User: The target is a GST N-terminal domain-containing protein, possibly a single domain of it: MGFEHVEGTERGSVRLFALSTCGWCKRTRELLEELGVAYDYIYVDLLEGEERENVIEELKRWNPSLSFPTLVINDEEVVVGFDPLSIKSSLR

The starting binder is this nanobody (VHH): EVQLVESGGGLVQPGGSLTLSCAASGFTISEYLVAWYRQAPGKKRELVAGIYSSGGTFYMDSVKGRFTISRDNAKNSVYLQMNSLRAEDTAVYYCAALATTDGDFDDYWGQGTLVTVSS

Predicted complex (target, then binder):
Amino acid sequence: MGFEHVEGTERGSVRLFALSTCGWCKRTRELLEELGVAYDYIYVDLLEGEERENVIEELKRWNPSLSFPTLVINDEEVVVGFDPLSIKSSLR
Amino acid sequence: EVQLVESGGGLVQPGGSLTLSCAASGFTISEYLVAWYRQAPGKKRELVAGIYSSGGTFYMDSVKGRFTISRDNAKNSVYLQMNSLRAEDTAVYYCAALATTDGDFDDYWGQGTLVTVSS
Repeated sequence: MGFEHVEGTERGSVRLFALSTCGWCKRTRELLEELGVAYDYIYVDLLEGEERENVIEELKRWNPSLSFPTLVINDEEVVVGFDPLSIKSSLR
Repeated sequence: EVQLVESGGGLVQPGGSLTLSCAASGFTISEYLVAWYRQAPGKKRELVAGIYSSGGTFYMDSVKGRFTISRDNAKNSVYLQMNSLRAEDTAVYYCAALATTDGDFDDYWGQGTLVTVSS
């Protein structure tokens, strides 16, 4: 799958699609870790070949604009971009 | 009793400056992520800047270099210094104290303070 797990309090399925060079993606990770929430992340720009294509196809289903960061919570809620209020609201 | 109160809004000319304050009572503001949001008429609320409990700060691109967030623990307050104000900065500004402790999701909001930038 390519996602890396970060330990924390389980608040459901929390998956971050990111780019390794994206400053707002770094800010989103910092917030999740400050909140102490368990989450998975993937740096799409570090993937290659079929794996990258598969992950991009999944991401497109959640966020057709393919922008980063994209946070998917419980396979139903999507937060696009960095917004502490929206992130906290989705994790309640 | 718990309160979070914004102040310092007003009418200012383009290029001017204002300092907004966010004063907490009933809780210790330095234990929270404090973020300023703003909402202009007919627009969605947008993030402006924030300060983590650790002291690290962040600014959205639209205000970076013009706004400075700071915290004074002795006064249990957070400040937003706004310089080089522009018409597009006109909005109601809200501070929020967002709990970051695992298992504690209590958040506090202020009532908002209006900033109008007009000649």

What is the site like?

Model: Target helices supply Trp24, Arg27, Glu30, Leu31, Glu34, Leu35, Pro84, Leu85 and Lys88, and loops add Arg11, Val37, Phe82, Asp83, Leu91 and Arg92. Hydrophobic side chains thus mix with charges of both signs. Numbering is sequential along each chain and follows no antibody scheme. All structures and outcomes here are computed, not measured.

User: What does the mutation S54N do in the binder's CDR2?

Model: It makes no appreciable predicted difference, so the start remains the running best. The start has no reliably modelled pose for comparison, and in the variant Asn54 finds no lasting contact with the target.

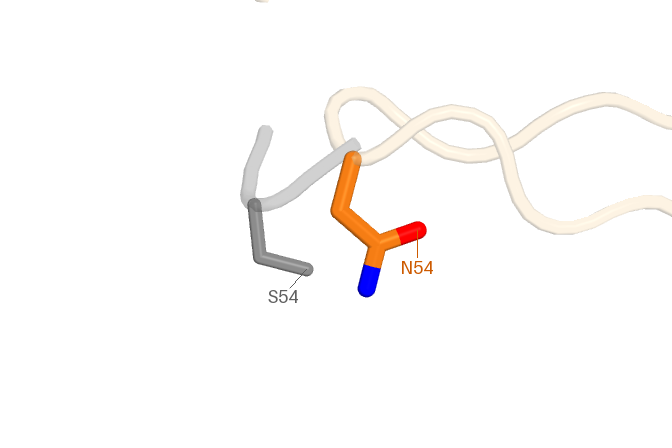
S54N, with the old side chain gray and the new one orange; target residues, blue in close-ups, are too distant to appear here. Throughout, dashed lines are the polar contacts of just the one model drawn; a bond that most other predictions lack is treated as absent in the text.

User: And D102L in CDR3?

Model: It is level with the start by the score and is not kept. Leu102 rests against target Arg11, Val37, Lys88 and Leu91. These plausible contacts bring no evident advantage.

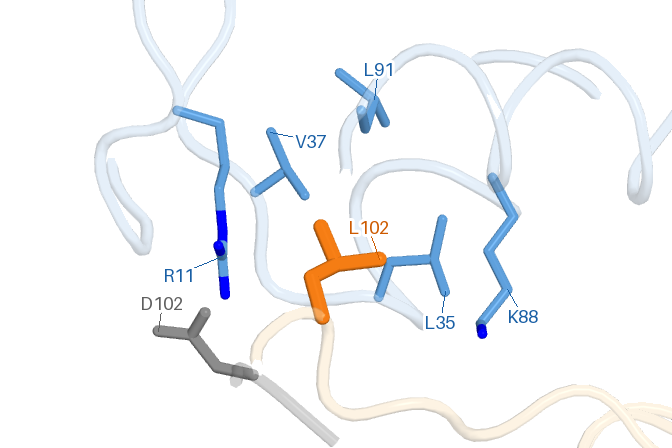
D102L, with the old binder laid onto the new pose, beside target Arg11, Leu35, Val37, Lys88 and Leu91.

User: How does L98K, also in CDR3, fare?

Model: It is computed to be unfavorable. Neither version has a dependable pose, so contacts cannot explain the result, though trading a hydrophobic side chain for a charged one may be the cost.

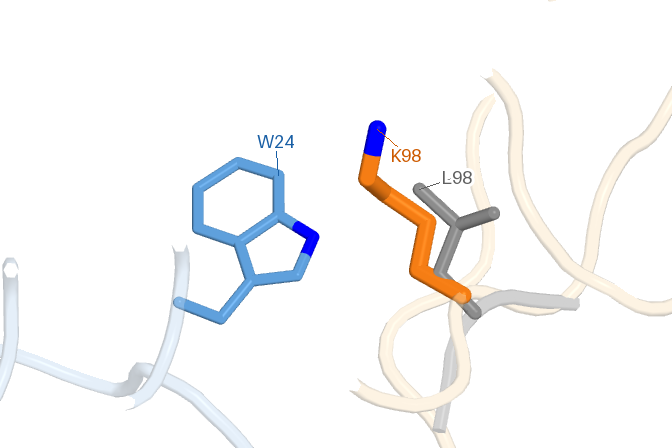
L98K, with the old binder laid onto the new pose, beside target Trp24.

User: What about T100W in the same loop?

Model: The prediction is essentially unchanged, and Thr100 stays. Despite tryptophan's much larger surface, the binder's placement remains uncertain.

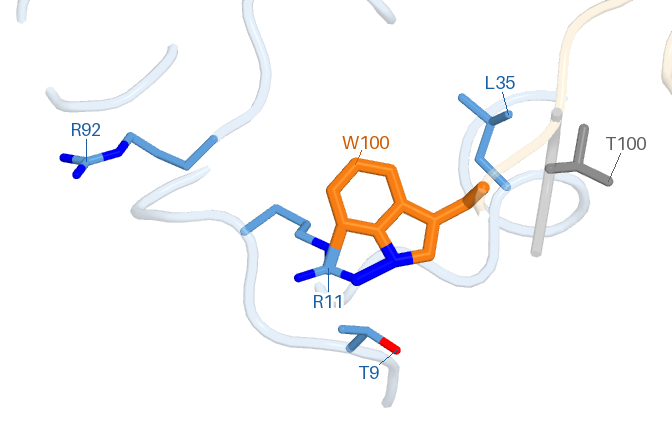
T100W, with the old binder laid onto the new pose, near target Thr9, Arg11, Leu35 and Arg92.

User: What happens with L98E?

Model: This is a predicted loss, again without a trustworthy pose. Both charges fare worse than leucine, which suggests that the sign of the charge is not the issue.

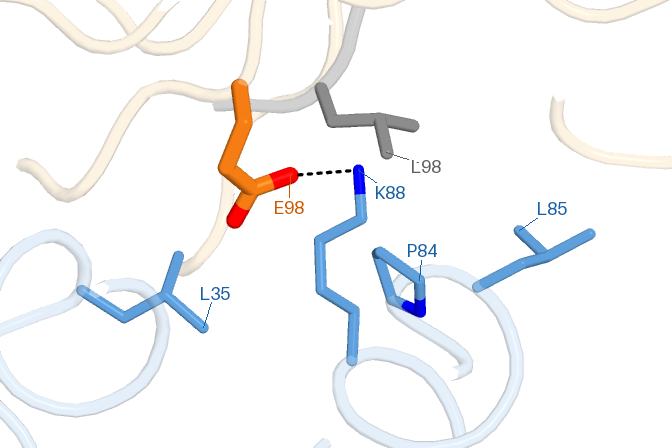
L98E near target Leu35, Pro84, Leu85 and Lys88.

User: And the small, uncharged side chain of L98S?

Model: It is inferior to the start by the score, and the pose stays unresolved. Lysine, glutamate and serine are all more polar than leucine, so binder position 98 probably needs hydrophobic bulk.

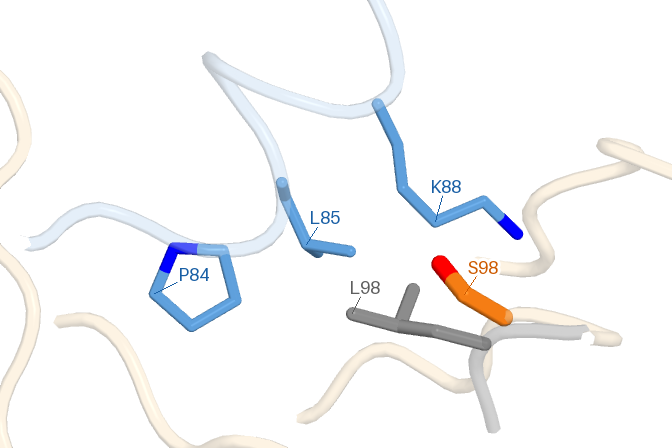
L98S near target Pro84, Leu85 and Lys88.

User: What does the charge reversal D107K do in CDR3?

Model: It is computed to be unfavorable. Repulsion from the site's basic residues, such as Lys88, is a possible cause, but there is no reliable pose to confirm it.

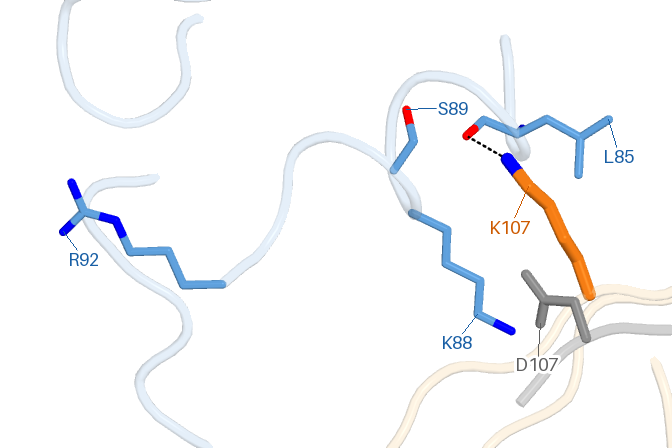
D107K near target Leu85, Lys88, Ser89 and Arg92.

User: How about F58D in CDR2?

Model: The trial gives a predicted loss, leaving the start as the running best. Replacing an aromatic ring with a short acid may remove useful packing surface, although neither version is placed with confidence.

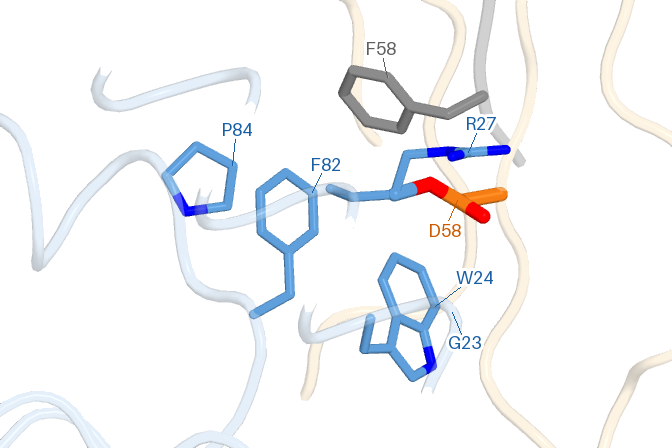
F58D near target Gly23, Trp24, Arg27, Phe82 and Pro84.

User: And A99S in CDR3?

Model: It is computed to be neutral and is set aside. Ser99 forms a backbone hydrogen bond to target Lys88, an interaction that does not require serine's hydroxyl.

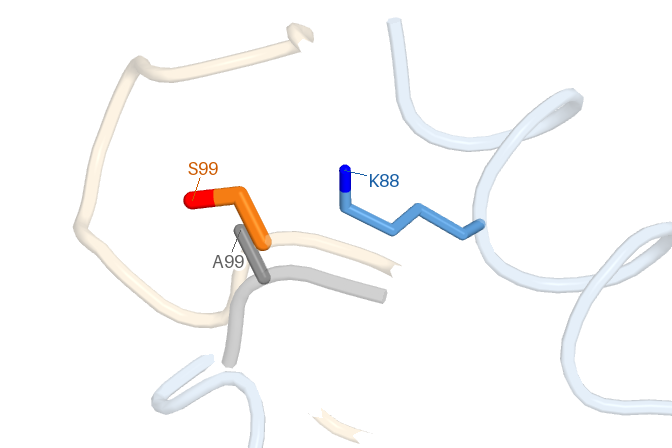
A99S beside target Lys88.

User: What does Y59L do in CDR2?

Model: It brings a predicted gain and becomes the running best. The binder now has a defined pose, where the Tyr59 version has none. Leu59 only grazes target Trp24, so direct contact does little to explain the gain.

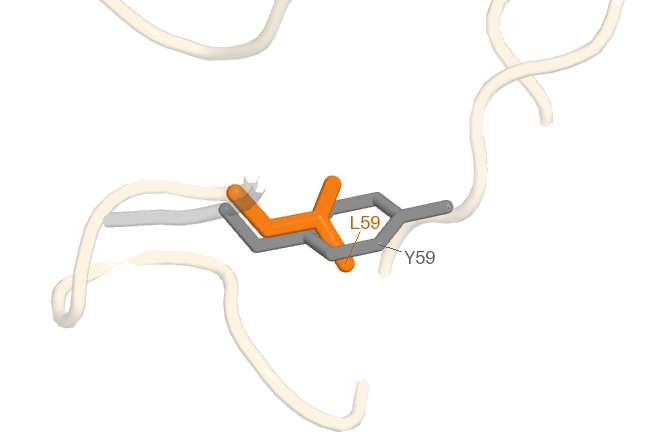
Y59L, with no target residue close enough to be drawn.

User: With Leu59 in place, how does T100S fare in CDR3?

Model: It roughly ties with the running best by the score and is not kept. Thr100 sits against target Glu34 and Leu35, while serine, lacking the methyl group, merely brushes them. Binder Tyr37 also loses its hydrogen bonds to target Asp83 and the Leu85 backbone, and binder Leu98 leaves target Pro84, with no evident net cost.

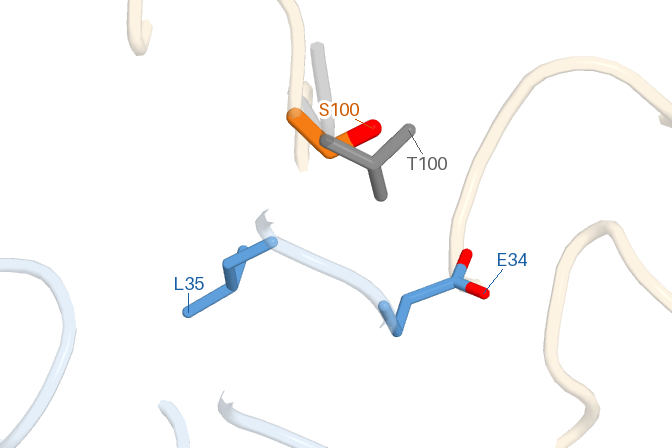
T100S beside target Glu34 and Leu35.

User: What about S53H in CDR2 together with A99D in CDR3?

Model: The pair is computed to be unfavorable. Beforehand, binder Ser53 hydrogen-bonds to target Glu34 through both backbone and side chain, and binder Ala99 makes a backbone hydrogen bond to target Lys88. Afterward, the pose is uncertain. Histidine may fit poorly, or aspartate may disturb CDR3, but the trial cannot separate the two.

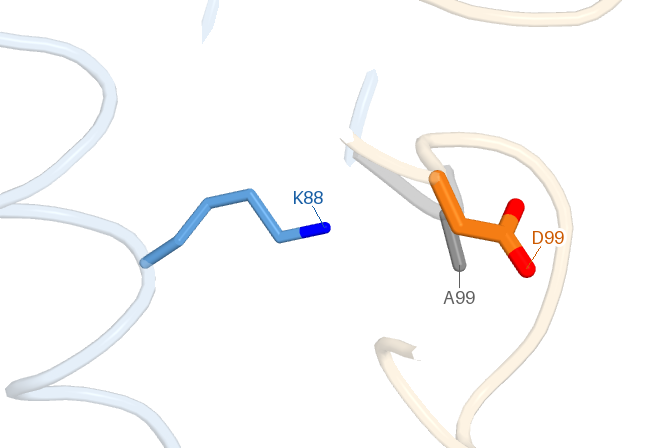
A99D beside target Lys88.

User: And L98I?

Model: The predicted result is about the same, so Leu98 stays. Leucine contacts target Pro84, and isoleucine reaches Leu85 and Lys88 as well. However, binder Tyr52 loses its packing with target Leu31, and binder Ser53 and Phe105 lose backbone hydrogen bonds to target Glu34 and Lys88, respectively. Tolerance of isoleucine fits the inferred preference for a hydrophobic residue here.

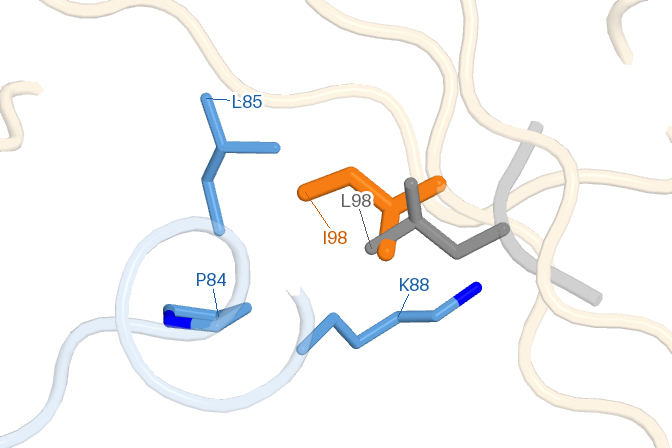
L98I beside target Pro84, Leu85 and Lys88.

User: How do L33Y in CDR1 and S53T in CDR2 fare together?

Model: They produce a large predicted loss. In the running best, binder Leu33 lightly touches target Leu31, Glu34 and Pro84, and binder Ser53 bonds to that same glutamate. The variant has no dependable pose. Both mutations add bulk near target Glu34, so crowding is plausible, but neither can be blamed alone.

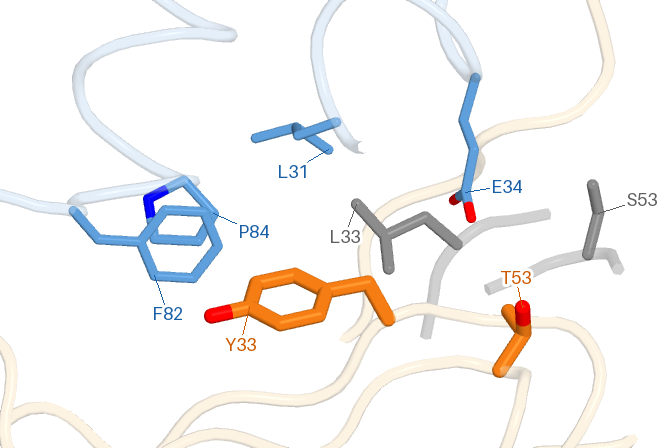
L33Y and S53T near target Leu31, Glu34, Phe82 and Pro84.

User: What about Y52F with S53A, both in CDR2?

Model: The pair is computed to be neutral and is not carried forward. Tyr52 lies against target Leu31 and Glu34, whereas Phe52 keeps only Glu34, and Ala53 gives up serine's hydrogen bonds. Binder Phe58 gains packing with target Trp24, while target Lys88 loses a backbone hydrogen bond from binder Phe105 and packing from binder Asp107. These changes may offset one another.

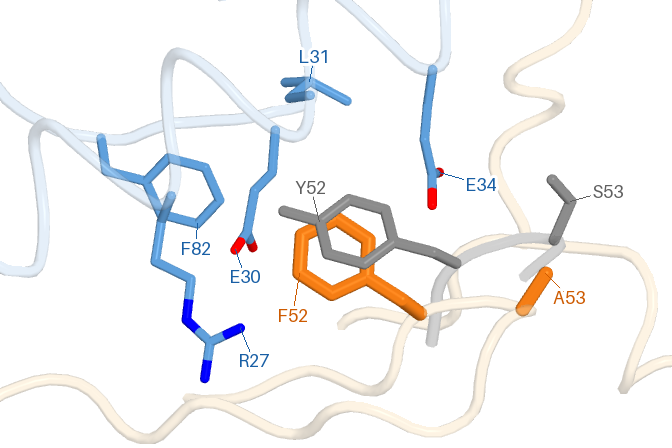
Y52F and S53A near target Arg27, Glu30, Leu31, Glu34 and Phe82.

User: And Y52F with T100S?

Model: This combination is far superior by the score, and both mutations join Y59L in the running best. Phe52 keeps tyrosine's contacts with target Leu31 and Glu34 and adds Glu30. Ser100 only skims target Glu34, where threonine meets both Glu34 and Leu35. Binder Leu33 gains a backbone hydrogen bond to target Glu34, and binder Phe58 settles against target Trp24. The Tyr37 hydrogen bonds and Leu98 packing that the binder loses with T100S alone are lost here too.

Since T100S alone is neutral, Y52F appears to make the difference, at least alongside Ser100. Removing the hydroxyl may let the ring sit more closely against the helix, a benefit that S53A could be masking in the previous trial.

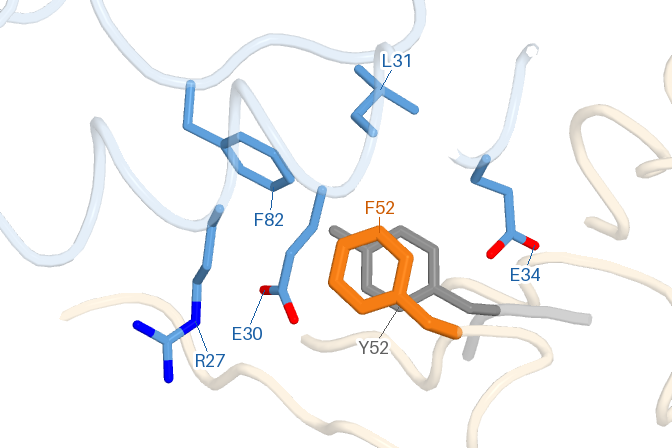
Y52F near target Arg27, Glu30, Leu31, Glu34 and Phe82.

User: What does D107E do in CDR3?

Model: It is computed to be favorable and joins the running best. Both aspartate and glutamate form a salt bridge with target Lys88. Binder Tyr37 regains its hydrogen bonds to target Asp83 and the Leu85 backbone and also presses against Asp83, while binder Phe105 loses its backbone hydrogen bond to target Lys88. Glutamate's extra methylene may preserve the charge pair while giving the framework room to settle.

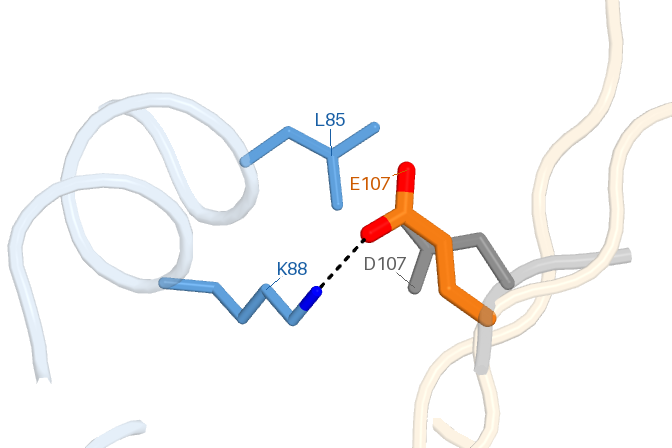
D107E beside target Leu85 and Lys88.

User: Which variant ranks highest overall?

Model: The one carrying Y52F, Y59L, T100S and D107E is far superior to the start by the score and has a confidently predicted interface.

Its sequence is: EVQLVESGGGLVQPGGSLTLSCAASGFTISEYLVAWYRQAPGKKRELVAGIFSSGGTFLMDSVKGRFTISRDNAKNSVYLQMNSLRAEDTAVYYCAALASTDGDFDEYWGQGTLVTVSS

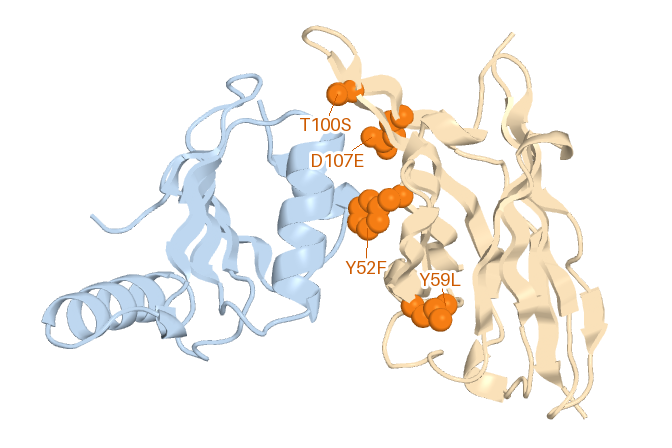
The whole final complex, with the target pale blue, the binder pale orange and the side chains that differ from the start as orange spheres.

User: What does this target want from a binder?

Model: The predictions favor broad hydrophobic packing. Binder Phe52 lies against target Glu30, Leu31 and Glu34, and binder Phe58 against target Trp24 and Phe82. Binder position 98 suits leucine or isoleucine, with Leu98 meeting target Leu35 and Lys88. Binder Phe105 covers those two along with target Arg11 and Leu91. The framework takes part as well, though no trial varies it: its Leu47 meets target Phe82 and Pro84, its Met60 meets target Trp24, and its Trp109 meets target Leu85.

Polar contacts accompany this packing. Binder Ser53 and the Leu33 backbone bond to target Glu34, binder Tyr37 to target Asp83 and the Leu85 backbone, and binder Ser100 to the backbone of target Leu35. Binder position 107 favors an acid, preferably glutamate, opposite target Lys88. Leucine is preferred to tyrosine at binder position 59, for reasons the contacts leave unclear.

In the binder, the predictions argue against charged or small polar residues at 98, aspartate at 58 and lysine at 107. They also disfavor S53H with A99D and, most strongly, L33Y with S53T, which suggests avoiding extra bulk near target Glu34.